# Side-chain replacements in a nanobody against a DUF1902 protein

The target is a DUF1902 domain-containing protein from Eremococcus coleocola.

Target sequence: MYYYFEKNKGKWHVKLDGKDKDLLDSFLQVEGASFADLIMDAIQEVKTSRQKSEFSGNTFSLNLDSNQALISDELGEQEIKLTSQDFISIFLFWSRLSRR

Starting nanobody, numbered sequentially along the chain: QVQLQESGGGLVQPGGSLRLSCAASGRISSDDPMSWFRQAPGKEREFVAVAPGSGATNFYADSVQGRFTVSRDDAKNTVYLQMNSLKPEDTAVYYCAILVLENVYSATDYWGQGTQVTVSS

The two are predicted to dock like this:
């Protein structure tokens, strides 16, 4: 499984090979810029306390622990799971690219 | 302070290969993402590839996916870019960068001076 970034009309998008639903990119586009500090708070909480953390946005939720990140839509009908290392690195790098 | 030195650029024919290297000096961690960007004349600098470290998956710009491979050697504080199946569109100055993370909120970008890659018939 691999991730790649593409820039489309001035916005950075992330794509996940092997998924037909792009929940990770949708999470970033909908929640990532508006609530970046709250998502970073969730990341920092896991890194410092090793406890589970959560973020609930307008459309998507993030459940994060030291091993896994789970992104789900507000109804819980669709979800994507990735390692917490992958989520954290993707989010931090995406956030820095998007602030440029 | 972190200093970066790129090497390995040059002139190559379409379909050829090059391997870029970038050695970092100074205080860095295996958790500090090491990345490659490129800039063609008259264009904005664009993302190419990143090796985030700490067991995270490497990731790429869509234009190079499947042709370029980024890797890192943390013992040498060095990031590499293996470029295969090169196209004229890959012609650019290639910059290595490191994002030194103090925490999730605070990070500093460091950039190399760049190395020229020219793909021409």

All structures and binding changes here come from computer prediction, not from laboratory measurement.

## Trial 1

How does the nanobody fare with V50->M/A56->H/F59->I/V104->T? Its V50 touches target F93, A56 touches Q85, F59 lies against Y3, F5, I90 and F93, and V104 meets M40, Q44 and K47.

Prediction: The calculation strongly disfavors the set, so the starting design remains the current lead. No reliable complex emerges, and no single replacement can be blamed.

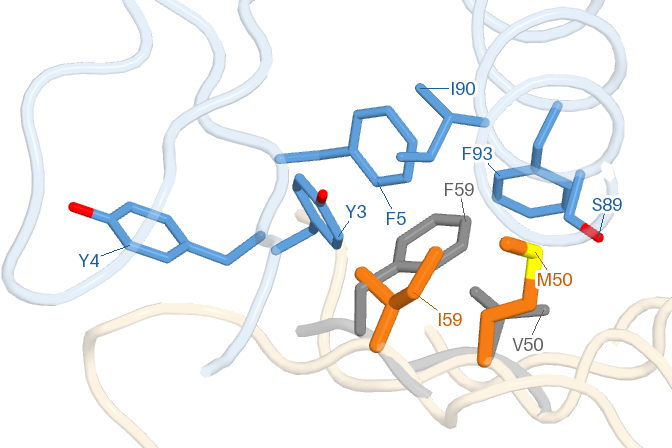
F59->I and V50->M near target Y3, F5, I90 and F93, with old side chains gray, new ones orange and target residues blue. In every panel, a dashed line is a polar contact in that particular model; the text follows the consensus of the predictions, so the two can differ.

## Trial 2

What comes of A56->S/N58->T in CDR2? Binder A56 rests on target Q85, while N58 only grazes target Y3.

Prediction: The pair is disfavored. S56 hydrogen-bonds to Q85 and T58 still grazes Y3. Binder P33 reaches target F93, but F59 leaves it and T57 stops packing on Y3, so the loop may sit less well.

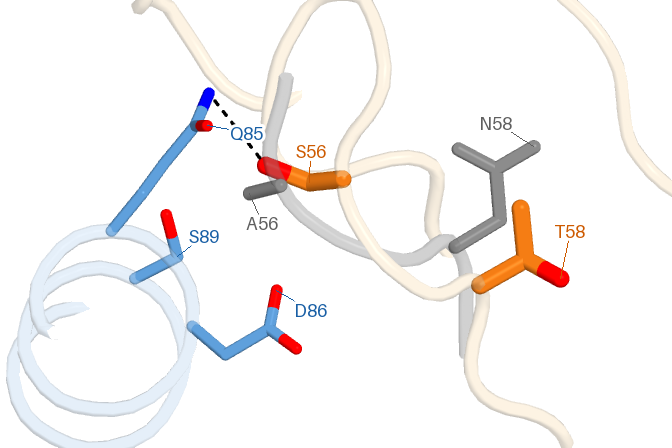
A56->S and N58->T with target Q85, D86 and S89.

## Trial 3

What about N58->T alone, at that marginal contact with target Y3?

Prediction: This too is disfavored. T58 has no lasting contact. Binder P33 again displaces F59 at target F93, and binder D62 loses its backbone bond to F5 and its packing on E6. The effect seems indirect, perhaps through threonine's branching altering the backbone.

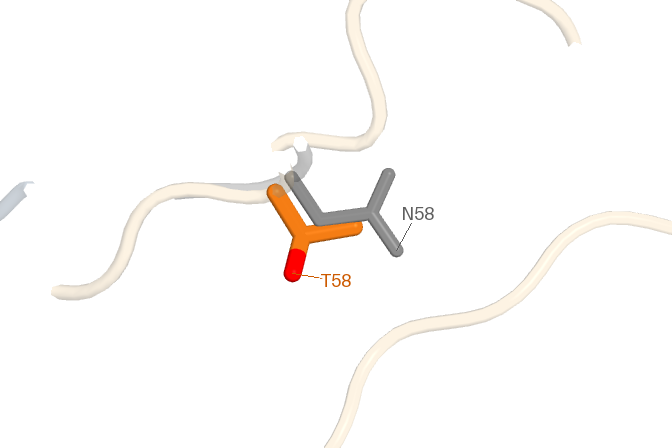
N58->T, with no target residue close enough to draw.

## Trial 4

What does Y105->W do in CDR3? The tyrosine lies on target helix residues M40, D41 and Q44 and hydrogen-bonds to D41.

Prediction: The calculation is indifferent, and tyrosine stays. Tryptophan covers the same residues without the hydrogen bond, suggesting that the ring matters more than the hydroxyl.

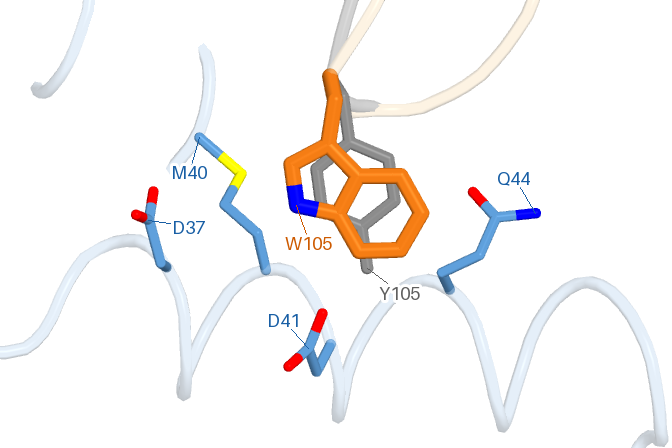
Y105->W beside target D37, M40, D41 and Q44.

## Trial 5

How is G55->I/A56->K/L99->W/Y105->T received? Binder G55 has no regular partner, A56 touches target Q85, L99 touches R96, and Y105 covers M40, D41 and Q44.

Prediction: It is heavily disfavored, with no trustworthy binding arrangement. Added bulk or the missing ring at 105 could be responsible, but these cannot be separated.

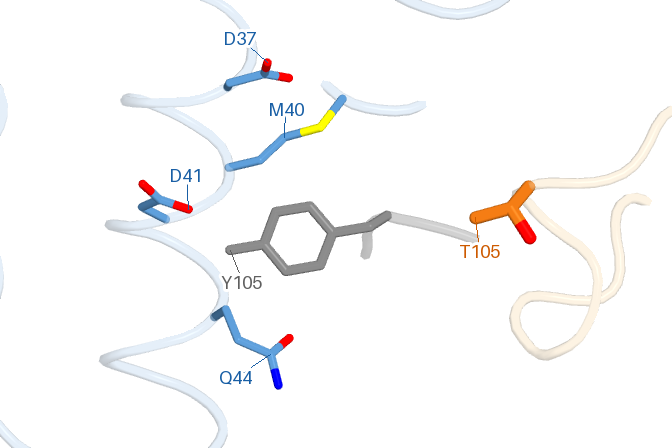
Y105->T laid onto the earlier design's pose, near target D37, M40, D41 and Q44.

## Trial 6

What follows from S35->K/V50->I/F59->T/L99->F? Binder S35, V50 and F59 all meet target F93, F59 also touches Y3, F5 and I90, and L99 rests on R96.

Prediction: The calculation strongly disfavors this variant and cannot place it with confidence. Adding a charge and removing a ring beside nonpolar F93 are plausible causes, though neither is isolated.

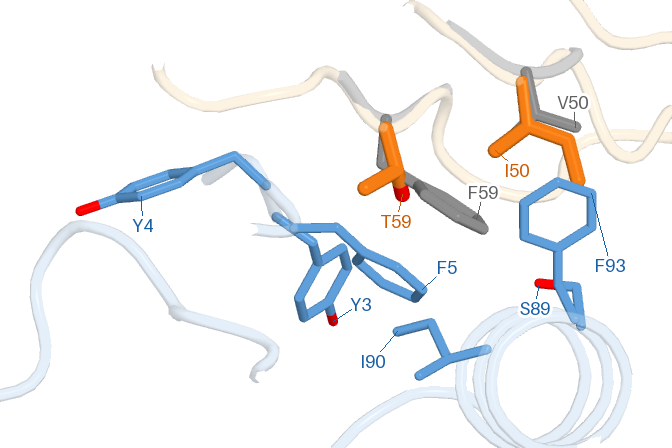
F59->T and V50->I laid onto the earlier design's pose, near target Y3, F5, I90 and F93.

## Trial 7

What happens with V104->S? This CDR3 valine sits against target M40, Q44 and K47.

Prediction: Serine is disfavored by a wide margin. It retains only Q44, and binder D62 loses its hold on target F5 and E6, although D109 gains packing on R96. Valine probably supplies nonpolar surface that suits methionine and the carbon stem of lysine.

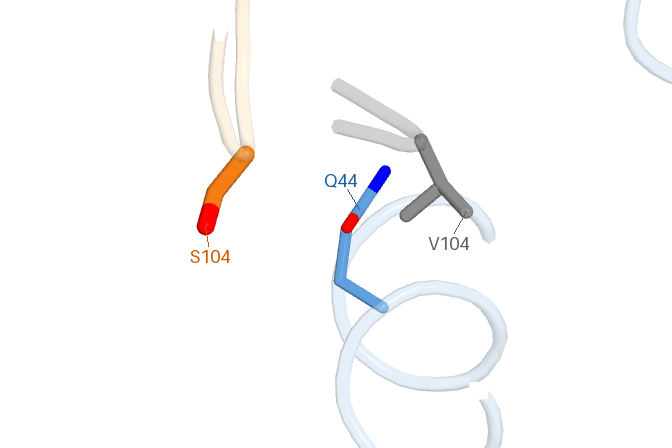
V104->S beside target Q44, with the old binder laid onto the new pose.

## Trial 8

How does S35->Q/Y105->W compare with the current lead? Binder S35 in CDR1 touches target F93, and Y105 covers M40, D41 and Q44.

Prediction: The pair is sharply disfavored and yields no dependable complex. Since Y105->W alone was neutral, suspicion falls on glutamine, whose long polar side chain may fit poorly against F93.

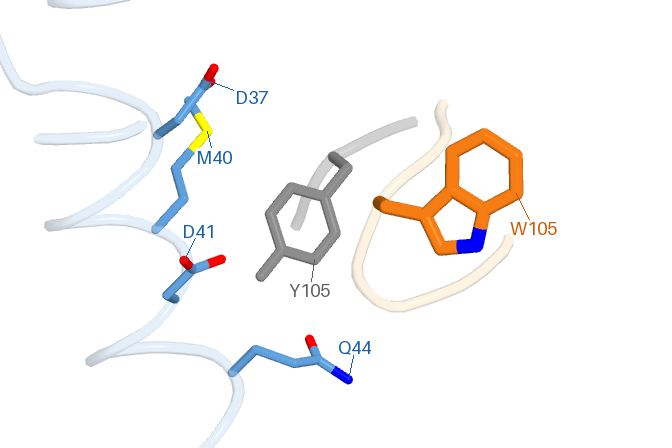
Y105->W laid onto the earlier design's pose, near target D37, M40, D41 and Q44.

## Trial 9

What is the effect of F59->D? The CDR2 ring bridges target strand residues Y3 and F5 and helix residues I90 and F93.

Prediction: Aspartate is strongly disfavored, and the docking becomes uncertain. It likely leaves a gap while burying a charge in a hydrophobic patch.

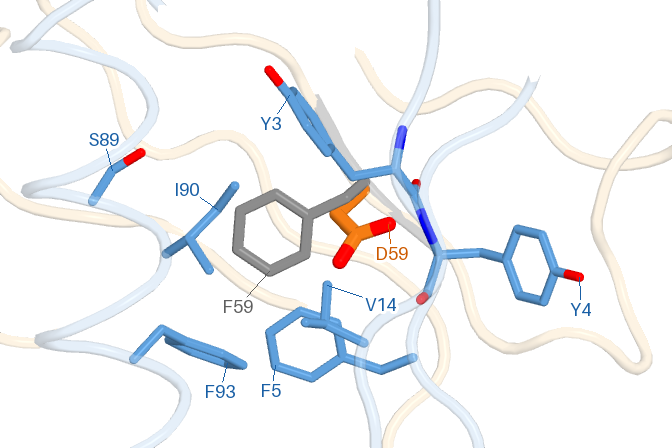
F59->D laid onto the earlier design's pose, near target Y3, F5, I90 and F93.

## Trial 10

What about P33->Y/S106->N, in CDR1 and CDR3? Neither binder residue makes lasting contact with the target.

Prediction: The calculation favors the pair, which becomes the current lead. Y33 lies against target S89 and F93, while N106 stays clear. The ring probably helps by extending the covered helix surface, though it was not tested alone.

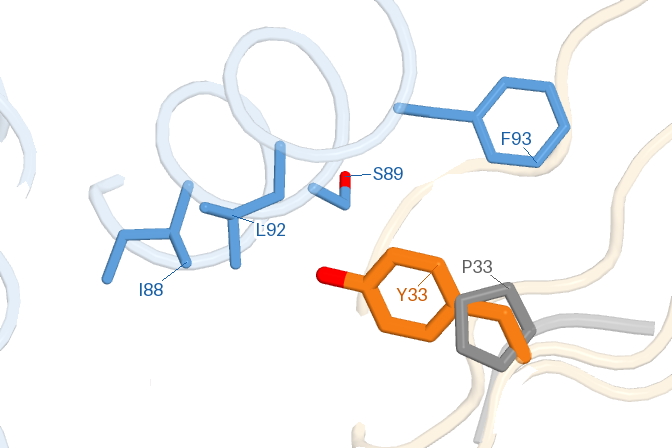
P33->Y with target I88, S89, L92 and F93.

## Trial 11

How does P52->N/A56->Y fare in CDR2? Binder P52 rests on target S89, and A56 on Q85.

Prediction: The pair is heavily disfavored and is dropped. N52 hydrogen-bonds to S89 and Y56 touches Q85. Despite new contacts elsewhere, binder F59 loses target F93 and V104 loses K47. Removing proline's rigidity may unsettle the fit.

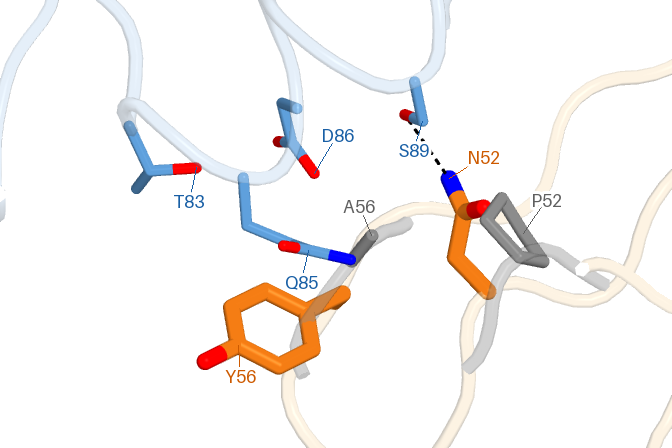
A56->Y and P52->N with target Q85, D86 and S89.

## Trial 12

What results from S35->Y/V50->Y/F59->S/Y105->V? Binder S35 now only brushes target F93, V50 touches it, F59 spans Y3, F5, S89, I90 and F93, and Y105 covers M40, D41 and Q44.

Prediction: The set is disfavored. Y35 meets F93, and Y50 reaches F5, S89 and F93, perhaps partly standing in for the old ring at 59. However, S59 holds only Y3, V105 just skims M40, and binder Y60 loses its backbone bond to F5. The new rings apparently do not repay these losses.

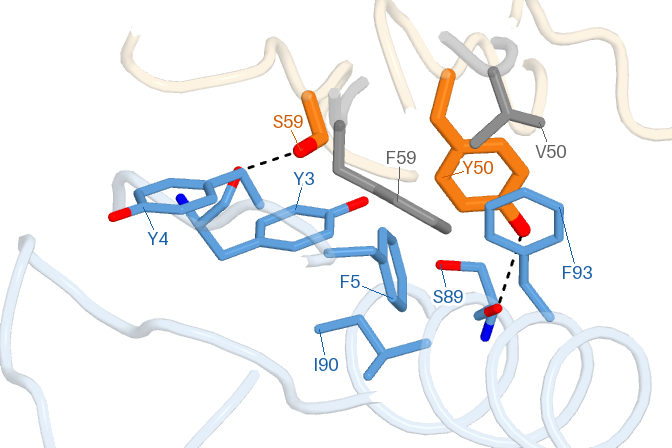
F59->S and V50->Y near target Y3, F5, S89, I90 and F93.

## Trial 13

What does P52->R do on its own, where proline rests against target S89?

Prediction: The calculation strongly disfavors it. Arginine hydrogen-bonds to S89 and the backbone of Q85, but binder F59 again leaves F93. As with asparagine, polar bonds seem a poor exchange for proline's compact, rigid shape.

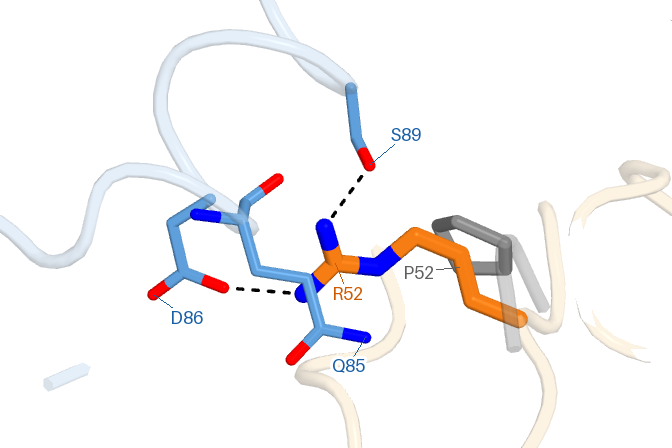
P52->R with target Q85, D86 and S89.

## Trial 14

How does L101->F fare? This CDR3 leucine makes only glancing contact with target L92.

Prediction: Phenylalanine is favored and joins the current lead. It settles against L92, probably because the longer ring closes the gap to this nonpolar helix residue.

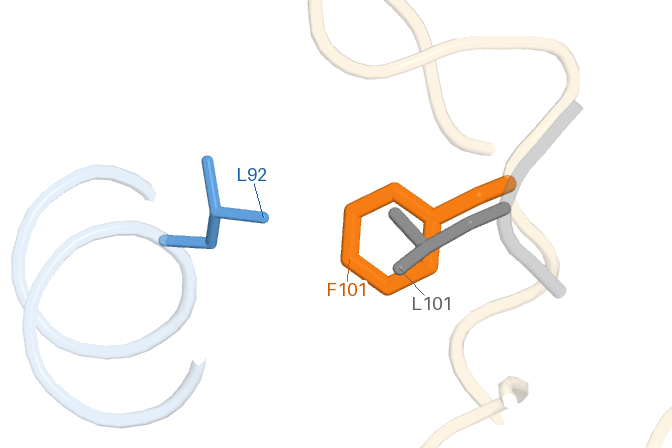
L101->F beside target L92.

## Trial 15

What comes of Y33->F/N58->T/Y105->F/D109->T? Binder Y33 touches target S89 and F93, N58 has no regular partner, Y105 covers M40, D41 and Q44 with a hydrogen bond to D41, and D109 forms a salt bridge with R96.

Prediction: Favored by the calculation, the whole set enters the current lead. F33 adds L92, and F105 lies on D37, M40 and D41. Neither threonine holds a contact, and binder A56 and T57 lose some of theirs. Better ring packing may outweigh the lost polar bonds, but credit cannot be assigned, and N58->T was disfavored alone.

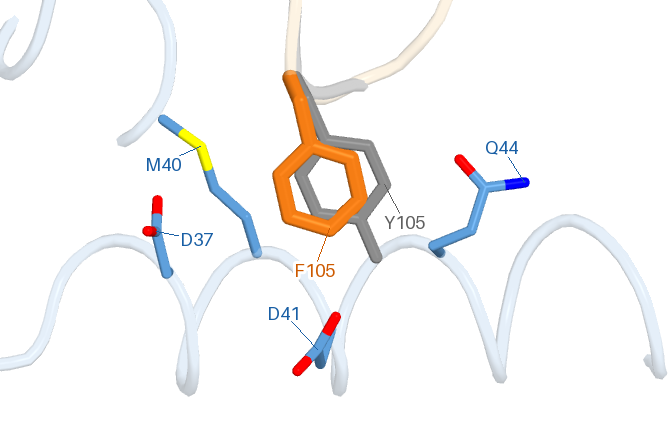
Y105->F beside target D37, M40, D41 and Q44.

## Trial 16

What happens with S35->T/F105->V? Binder S35 touches target F93, and F105 lies on D37, M40 and D41.

Prediction: The calculation disfavors the pair. T35 still touches F93, but binder F37 loses it. V105 keeps only M40, with a new backbone bond to target R99. Reduced coverage of the helix is a likely cost, though threonine may contribute.

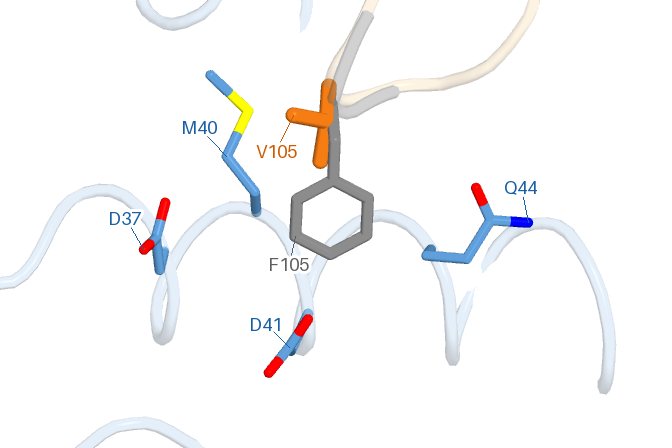
F105->V near target D37, M40, D41 and Q44.

## What this target wants from a binder

The best design comes from trial 15. It is very strongly favored over the start and has a confidently modelled interface. Relative to the start, it carries P33->F/N58->T/L101->F/Y105->F/S106->N/D109->T.

Final sequence: QVQLQESGGGLVQPGGSLRLSCAASGRISSDDFMSWFRQAPGKEREFVAVAPGSGATTFYADSVQGRFTVSRDDAKNTVYLQMNSLKPEDTAVYYCAILVFENVFNATTYWGQGTQVTVSS

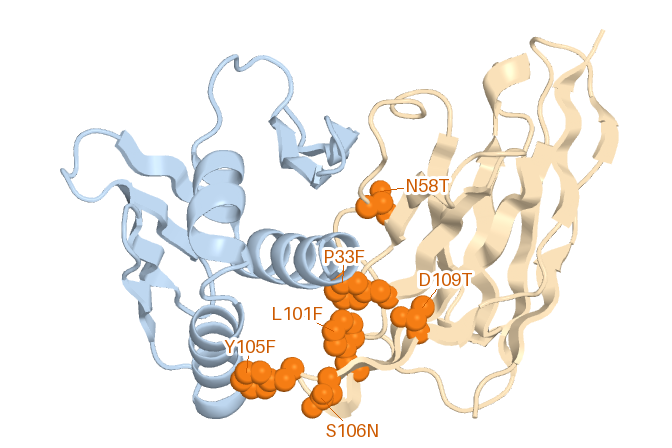
The whole final complex, with the target pale blue, the binder pale orange and side chains that differ from the start as orange spheres.

The predictions favor nonpolar cover for the target helix bearing S89, L92 and F93. Binder F33, V50 and framework F37 and F47 surround F93, while F101 meets L92. Binder F59 links the helix to target strand residues Y3 and F5, and the backbones of binder Y60 and D62 bond to F5.

At the target helix bearing M40, they favor nonpolar valine at binder 104 and an aromatic ring at 105, where the hydroxyl appears dispensable. They also favor keeping proline at binder 52 and a small serine at 35, though the latter was only varied in combinations.

The predictions argue against aspartate at binder 59, serine at 104, and long polar side chains at 35 or 52. New hydrogen bonds repeatedly fail to make up for lost packing.